A binder to a helical surface must reach its small nonpolar side chains while accommodating the charged ones around them. The site studied here, on the 16S rRNA (guanine(966)-N(2))-methyltransferase RsmD of Alicyclobacillus, posed this problem by mixing alanine, valine and proline with both basic and acidic residues. The binder was a 123-residue nanobody. Every structure and binding effect described here was a computational prediction rather than a measurement.

Target sequence: MRVIAGKWKGHSLQAPKGRDTRPTTDRVKESMFNLLPHQLEGDIVVDLFAGSGALGIEALSRGAKRAVFVDADRRAFNVVRENLTKLDALAQATVWSLDWRRAVAKLSAEVPDVDWVFLDPPYDKALWEPVAMALAEHVQIHGGIVCETPKHHTLPPDMGGFVQVKYKVYGDIAVSVYQPQN

Starting nanobody: EVQLVESGGGVVQPGGSLRLSCAASGFILSDTFNYWYRQAAGIERELIASISDEGVTNYVDSVKGRFTISRDNSENTMYLQMNSLRAEDTGLYYCTALKVPDPSDLEGLIFYWGQGTLVTVSS

A model of the two together, with the target as the first chain:
């Protein structure tokens, strides 16, 4: 996995050892960021199931002001910090080794304005809906929520007042973008 | 049983000060994430201040520098010190707590609300 665009274009990222993760192709990641309705310059983003931190790091590379990285797995926490260290990007990042429920609560109290949240949870846990509902209820999200799902996993058109505005399939993976209603 | 009880609201002149209190019972306040919301007439509730389980505080711009959120863990009580009050600060003030359940619980996040205490800033 490598950074696709922005100030760190072409840099390689490490992945957590011994973790069963599905590799996201560079082209899928590129297409995911092309679905966003505006540029990330000045934005605050959350990579809620960070893994290697590839999504949050890509956002920072493309101009996001800050990124919050969350993963309950200590190996992922360490890998995210290692990747950020190699990019000299720790000052732009906050990294938490927390369960997603505690992370949502901590976001609601400590990060009052979030622009984008990336949701790429473990597929076997089916966490998209419960996490999105908790985010919608407790966190102020101005841009939206970006979900990566298996292509056959159907998410509702509305999750807590966030409306699906984009949906695209890339092989066996689908990307959905949800935005708050006006 | 879980309760949040606000007190300290009242009528104050512009430029004055009030201190709101929020006493918690039935749970430990410092194990939760705590917030003050306000609601002016005809407007939706607005988050104004927060304090995390680790004591990190945040404020919306309209109150920053004038309001201070704090928690006294020995009293199981949260406070909002409000200084330099303005007419636009008039409203019903709610204290709240967000509880993260134990990992073994199937329940989601639980948000407790107080009944509210009225603050009126009158010229």
């Amino acid at each position: 996995m490598r950074v696709i665009a922005g100030k760190w274009k072409g840099h390689s990222l490490q992945a957590p050892k011994g973790r069963d993760t599905r590799p996201t192709t560079d082209r899928v990641k590129e297409s995911m960021f092309n679905l966003l309705p505006h540029q990330l310059e000045g934005d605050i983003v959350v990579d809620l199931f960070a893994g290697s931190g590839a999504l949050g790091i890509e956002a920072l590379s493309r101009g996001a002001k800050r990124a919050v990285f969350v993963d309950a797995d200590r190996r992922a926490f360490n890998v995210v910090r290692e990747n950020l260290t190699k990019l000299d990007a720790l000052a732009q990042a906050t990294v938490w080794s927390l369960d997603w429920r505690r992370a949502v609560a901590k976001l609601s109290a400590e990060v009052p304005d979030v622009d984008w949240v990336f949701l790429d949870p473990p597929y076997d846990k089916a966490l998209w809906e419960p996490v999105a509902m908790a985010l919608a209820e407790h966190v102020q999200i101005h841009g939206g929520i970006v979900c990566e799902t298996p292509k056959h996993h159907t998410l509702p058109p509305d999750m807590g007042g966030f409306v699906q505005v984009k949906y695209k399939v890339y092989g066996d993976i689908a990307v959905s973008v949800y935005q708050p209603q006006n | 049983e879980v309760q949040l009880v606000e007190s300290g609201g009242g009528v104050v002149q512009p430029g004055g000060s009030l201190r709101l209190s929020c006493a918690a019972s039935g749970f430990i306040l410092s194990d939760t994430f705590n917030y003050w919301y306000r609601q002016a007439a005809g407007i939706e509730r607005e988050l104004i201040a927060s304090i995390s389980d680790e004591g990190v505080t945040n404020y919306v711009d309209s109150v920053k520098g004038r309001f201070t959120i704090s928690r006294d863990n020995s009293e199981n009580t949260m406070y909002l010190q409000m200084n330099s009050l303005r007419a636009e600060d008039t409203g019903l003030y709610y204290c709240t707590a967000l509880k993260v359940p134990d990992p073994s619980d199937l329940e989601g996040l639980i948000f407790y609300w107080g009944q509210g205490t009225l603050v009126t800033v009158s010229s």

Numbering runs sequentially along each chain and follows no antibody scheme. In the starting model, CDR1 lay against target Ala105, Lys106, Ser108 and Ala109, CDR2 gathered around target Glu110, and CDR3 reached from target Arg101 to His138. Each trial altered the best design so far, called the current lead.

Trial 1, the CDR2 swap N58Y, was a predicted improvement and became the current lead. Binder Asn58 had hydrogen-bonded to the backbone of target Ala109 and Glu110 and rested against Glu110 and Pro112. Tyrosine gave up those bonds, kept the Pro112 contact and hydrogen-bonded to Asp113 in the same target loop. An aromatic face suits a proline ring, which may have outweighed the loss.

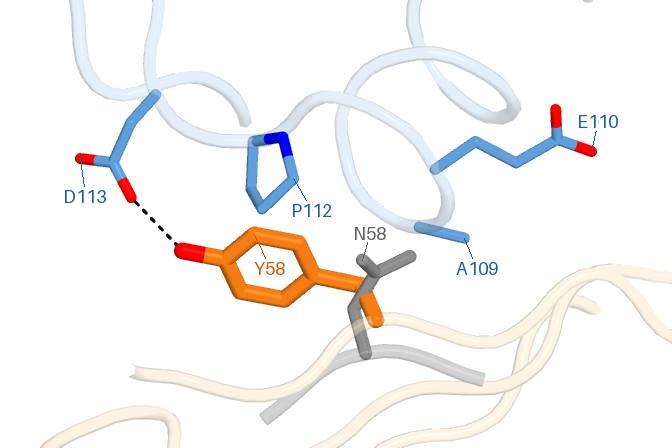
N58Y is shown with target Ala109, Glu110, Pro112 and Asp113, the old side chain in gray, the new in orange and the target residues in blue. Here and below, any dashes link polar atoms that lie close in one sampled model; some don't hold up in repeat predictions, and the text doesn't count them.

Relative to the current lead, V100W in trial 2 made a far poorer predicted binder. Val100 of CDR3 had packed against target Arg101 and Arg102, whereas the variant could not be placed reliably. Arginine stems offer nonpolar surface, but the space beside them was probably too small for an indole.

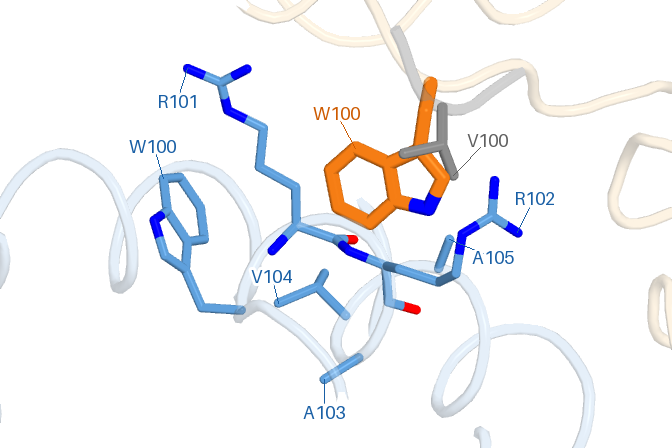
V100W is laid onto the earlier pose, near target Arg101, Arg102 and Ala105.

With S52Y in trial 3, the modelled interaction was severely undermined. Ser52 of CDR2 had sat against target Glu110 and hydrogen-bonded to it, and no dependable pose emerged with tyrosine. Although tyrosine retains a hydroxyl, its ring presumably carried that group too far out.

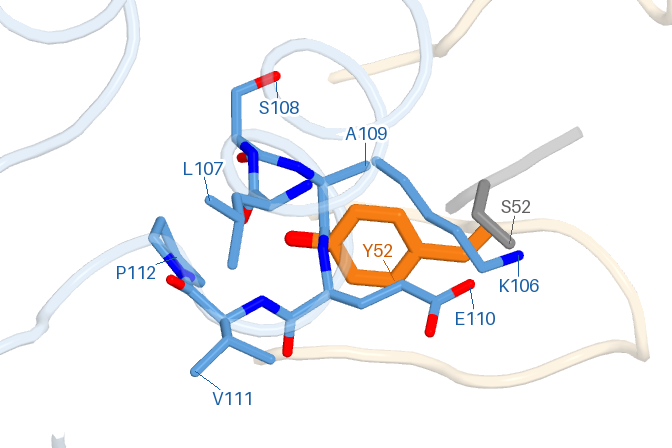
S52Y is superimposed on the earlier pose, beside target Lys106, Ala109 and Glu110.

In trial 4, the affinity of the I51V variant was estimated to be close to that of the current lead, and the swap was not kept. Either side chain at this CDR2 position only grazed target Ala109, so removing a methyl group changed little at the interface.

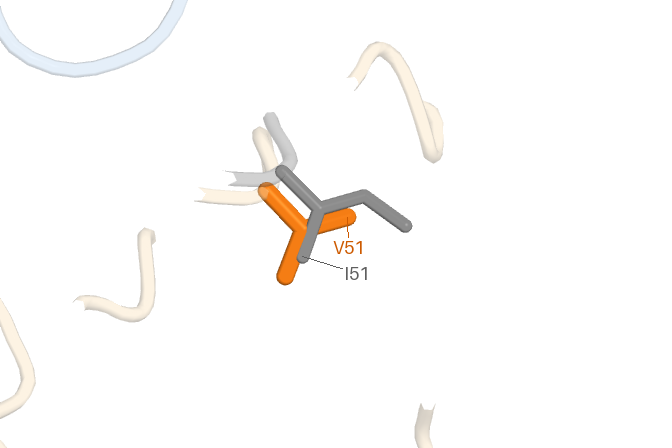
I51V is shown with no target residue near enough to be drawn.

The modelling in trial 5 suggested that F33W loosened binding greatly. Phe33 of CDR1 had covered target Ala105, Lys106 and Ala109, where the short alanines leave room for a flat ring on the helix. The variant's placement was uncertain, perhaps because tryptophan exceeded that room.

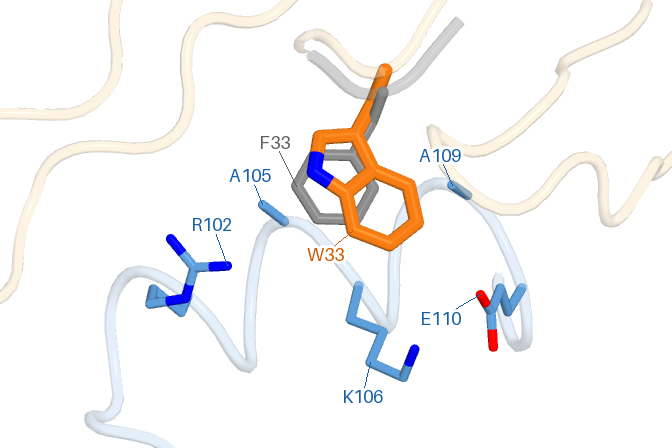
F33W is shown with target Ala105, Lys106 and Ala109.

The S52N variant of trial 6, put simply, was expected to bind far worse. The hydrogen bond from binder Ser52 to target Glu110 gave way to a complex too uncertain to interpret. Since asparagine can also donate hydrogen bonds, polarity alone seemed insufficient here.

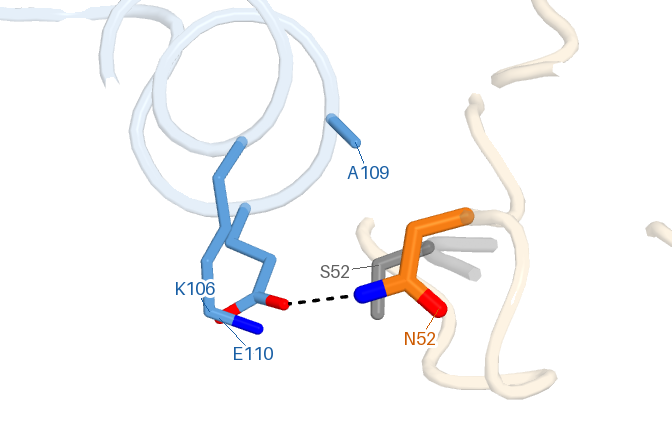
S52N appears beside target Lys106, Ala109 and Glu110.

Trial 7, E54N in CDR2, amounted to a computed improvement and was carried forward. Binder Glu54 had formed a salt bridge with target Lys106 but also lay near the like charge of target Glu110. Neutral asparagine hydrogen-bonded to Lys106 instead, suggesting that relief from repulsion was worth more than the salt bridge.

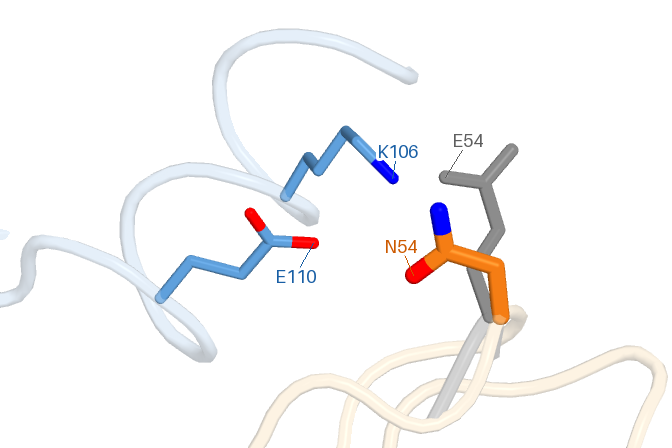
E54N is shown with target Lys106 and Glu110.

Compared with the current lead, the CDR3 swaps P101G, D102P, E107Y and F111R in trial 8 gave a better predicted binder, and all four were kept. Binder Pro101, Asp102 and Glu107 had only brushed target Arg101, and Phe111 had no consistent partner. Afterwards, Gly101 and Pro102 made backbone hydrogen bonds to target Arg101, Arg111 hydrogen-bonded to target His138, and Tyr107 made no lasting contact. A flexible glycine beside a rigid proline may have reshaped the loop favorably, but no single swap could be credited.

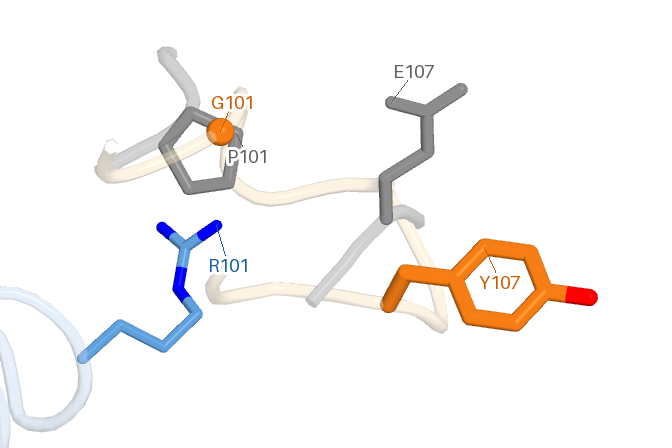
E107Y and P101G are shown with target Arg101.

Under V56I in trial 9, the predicted interaction was essentially undisturbed, and valine was retained. Both residues at this CDR2 position leaned on target Glu110, so the extra methyl group apparently found little to do.

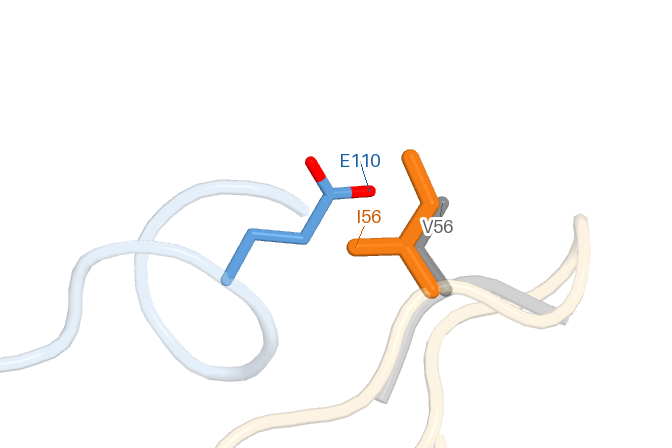
V56I appears beside target Glu110.

In trial 10, the variant combining S52R, N54D, V56I and Y58R had an estimated affinity far below that of the current lead. In the lead's CDR2, Ser52 and Val56 met target Glu110, Tyr58 met target Pro112, and Asn54 now only skimmed target Lys106 and Glu110. The variant gave no trustworthy pose. Losing the serine was a plausible cause, although the renewed negative charge at position 54 and the missing aromatic ring could have contributed.

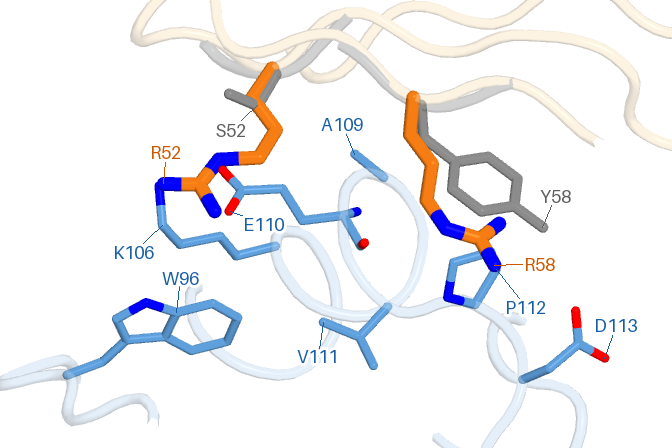
Y58R and S52R are laid onto the earlier pose, near target Lys106, Glu110, Pro112 and Asp113.

The modelled complex in trial 11 indicated that the reversion Y58N loosened binding. Binder Asn58 regained its hydrogen bonds to the backbone of target Ala109 and Glu110 and still touched Pro112, but the nanobody's framework Leu47 lost its contact with that proline. As in trial 1, tyrosine was preferred, possibly because nonpolar packing around the proline mattered more than those bonds.

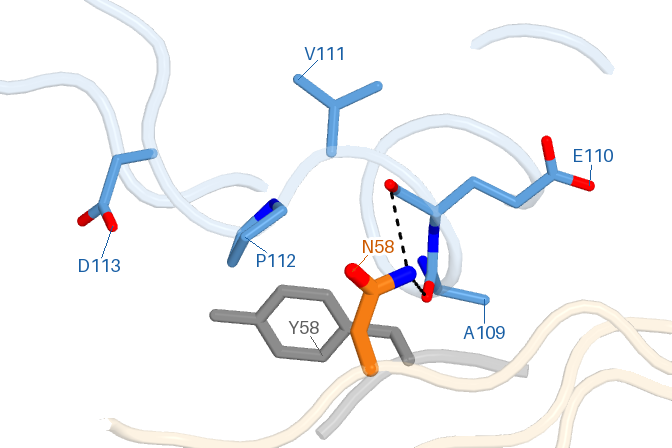
Y58N is shown with target Ala109, Glu110 and Pro112.

As for S52T in trial 12, the variant was predicted to bind worse. Binder Thr52 still lay against target Glu110 but lacked serine's hydrogen bond, and binder Val56 lost its contact with that glutamate. New packing of binder Phe33, Tyr58 and Leu106 against target Arg102, Glu110 and Leu127, respectively, did not compensate. The added methyl group may have turned the hydroxyl away from its partner.

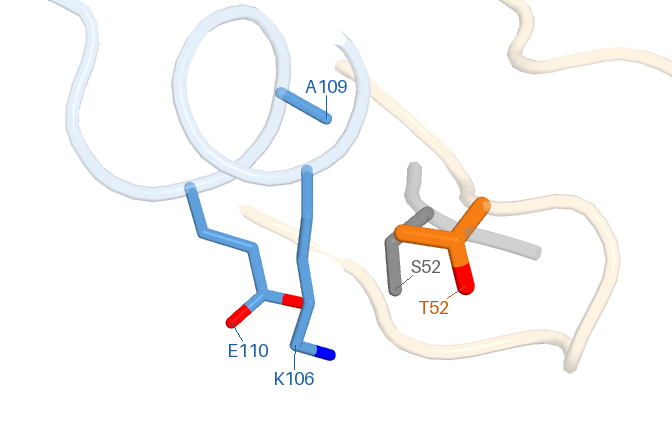
S52T appears with target Lys106, Ala109 and Glu110.

Trial 13, F33Y, was a large predicted setback. Binder Phe33 had lain across target Ala105, Lys106 and Ala109, whereas the tyrosine variant found no well-defined placement. Only a hydroxyl had been added, so this patch probably tolerated neither extra bulk nor a buried polar group.

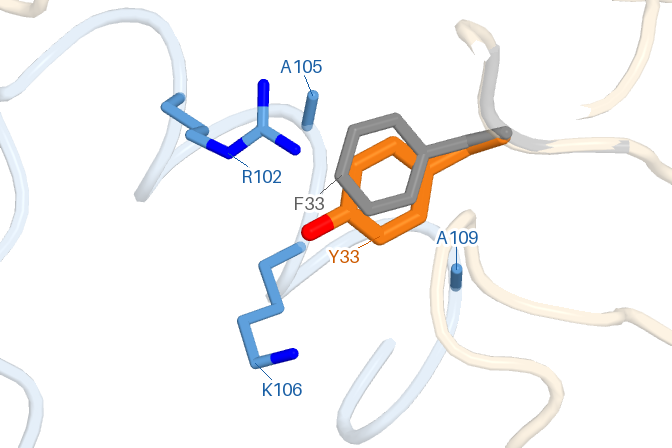
F33Y is superimposed on the earlier pose, near target Arg102, Ala105, Lys106 and Ala109.

Relative to the current lead, D53E in trial 14 gave a roughly equivalent predicted binder and was not adopted. Either acid at this CDR2 position formed a salt bridge with target Arg102, whose flexible side chain presumably absorbed the difference in length.

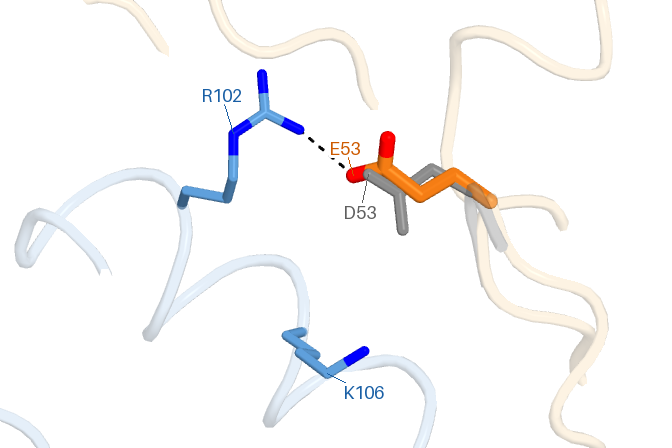
D53E is shown with target Arg102 and Lys106.

With N54E, Y58N, G101P and P102D together in trial 15, the computed interaction was badly undermined. These reversions replaced the tyrosine lying on target Pro112 and the glycine and proline bonded to target Arg101, and restored an acid at a position near target Glu110. No reliable pose resulted. The outcome agreed with the earlier gains, although the damage could not be divided among the swaps.

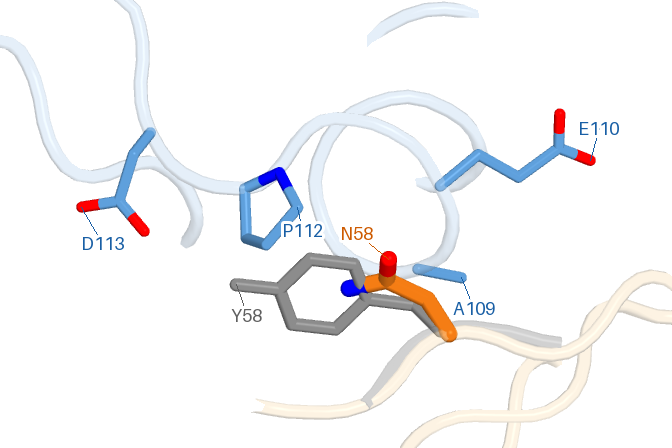
Y58N is laid onto the earlier pose, beside target Ala109, Glu110, Pro112 and Asp113.

In trial 16, the affinity of the V100D variant was estimated to be far lower than that of the current lead. An acid might seem suited to target Arg101 and Arg102, against which binder Val100 had rested, yet the variant could not be positioned with confidence. Taken with V100W, this suggested a need for compact nonpolar packing.

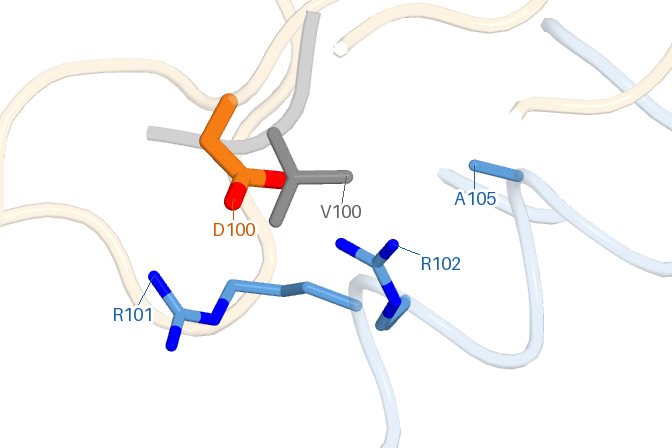
V100D is superimposed on the earlier pose, near target Arg101, Arg102 and Ala105.

The best design overall came from trial 8 and carried E54N, N58Y, P101G, D102P, E107Y and F111R. It was predicted to bind far better than the starting nanobody, and its interface was modelled with confidence.

Final nanobody: EVQLVESGGGVVQPGGSLRLSCAASGFILSDTFNYWYRQAAGIERELIASISDNGVTYYVDSVKGRFTISRDNSENTMYLQMNSLRAEDTGLYYCTALKVGPPSDLYGLIRYWGQGTLVTVSS

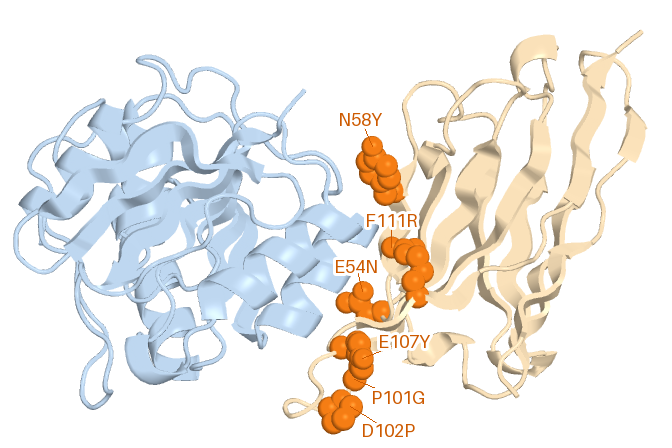
The whole final complex is shown with the target in pale blue, the binder in pale orange and the side chains that differ from the start as orange spheres.

Taken together, the predictions favored a close fit to the target helix at three binder positions: phenylalanine at 33 over Ala105 and Ala109, serine at 52 bonded to Glu110, and valine at 100 against Arg101 and Arg102. Every replacement tried there fared worse, which argued against added bulk or charge. They also favored tyrosine at 58 against target Pro112 and neutral asparagine over glutamate at 54, near target Glu110. In CDR3, Gly101 and Pro102 at target Arg101 and Arg111 at target His138 were supported only as a set with Tyr107.

The models accepted either acid at binder position 53, opposite target Arg102, and either valine or isoleucine at 51 and 56. Binder Tyr35 and Ser50 supplied further hydrogen bonds, and Leu47, Leu98 and Leu109 further packing, although none was varied. The changes to avoid included some that look conservative, since a single added hydroxyl at position 33 or methyl group at 52 was enough to weaken predicted binding.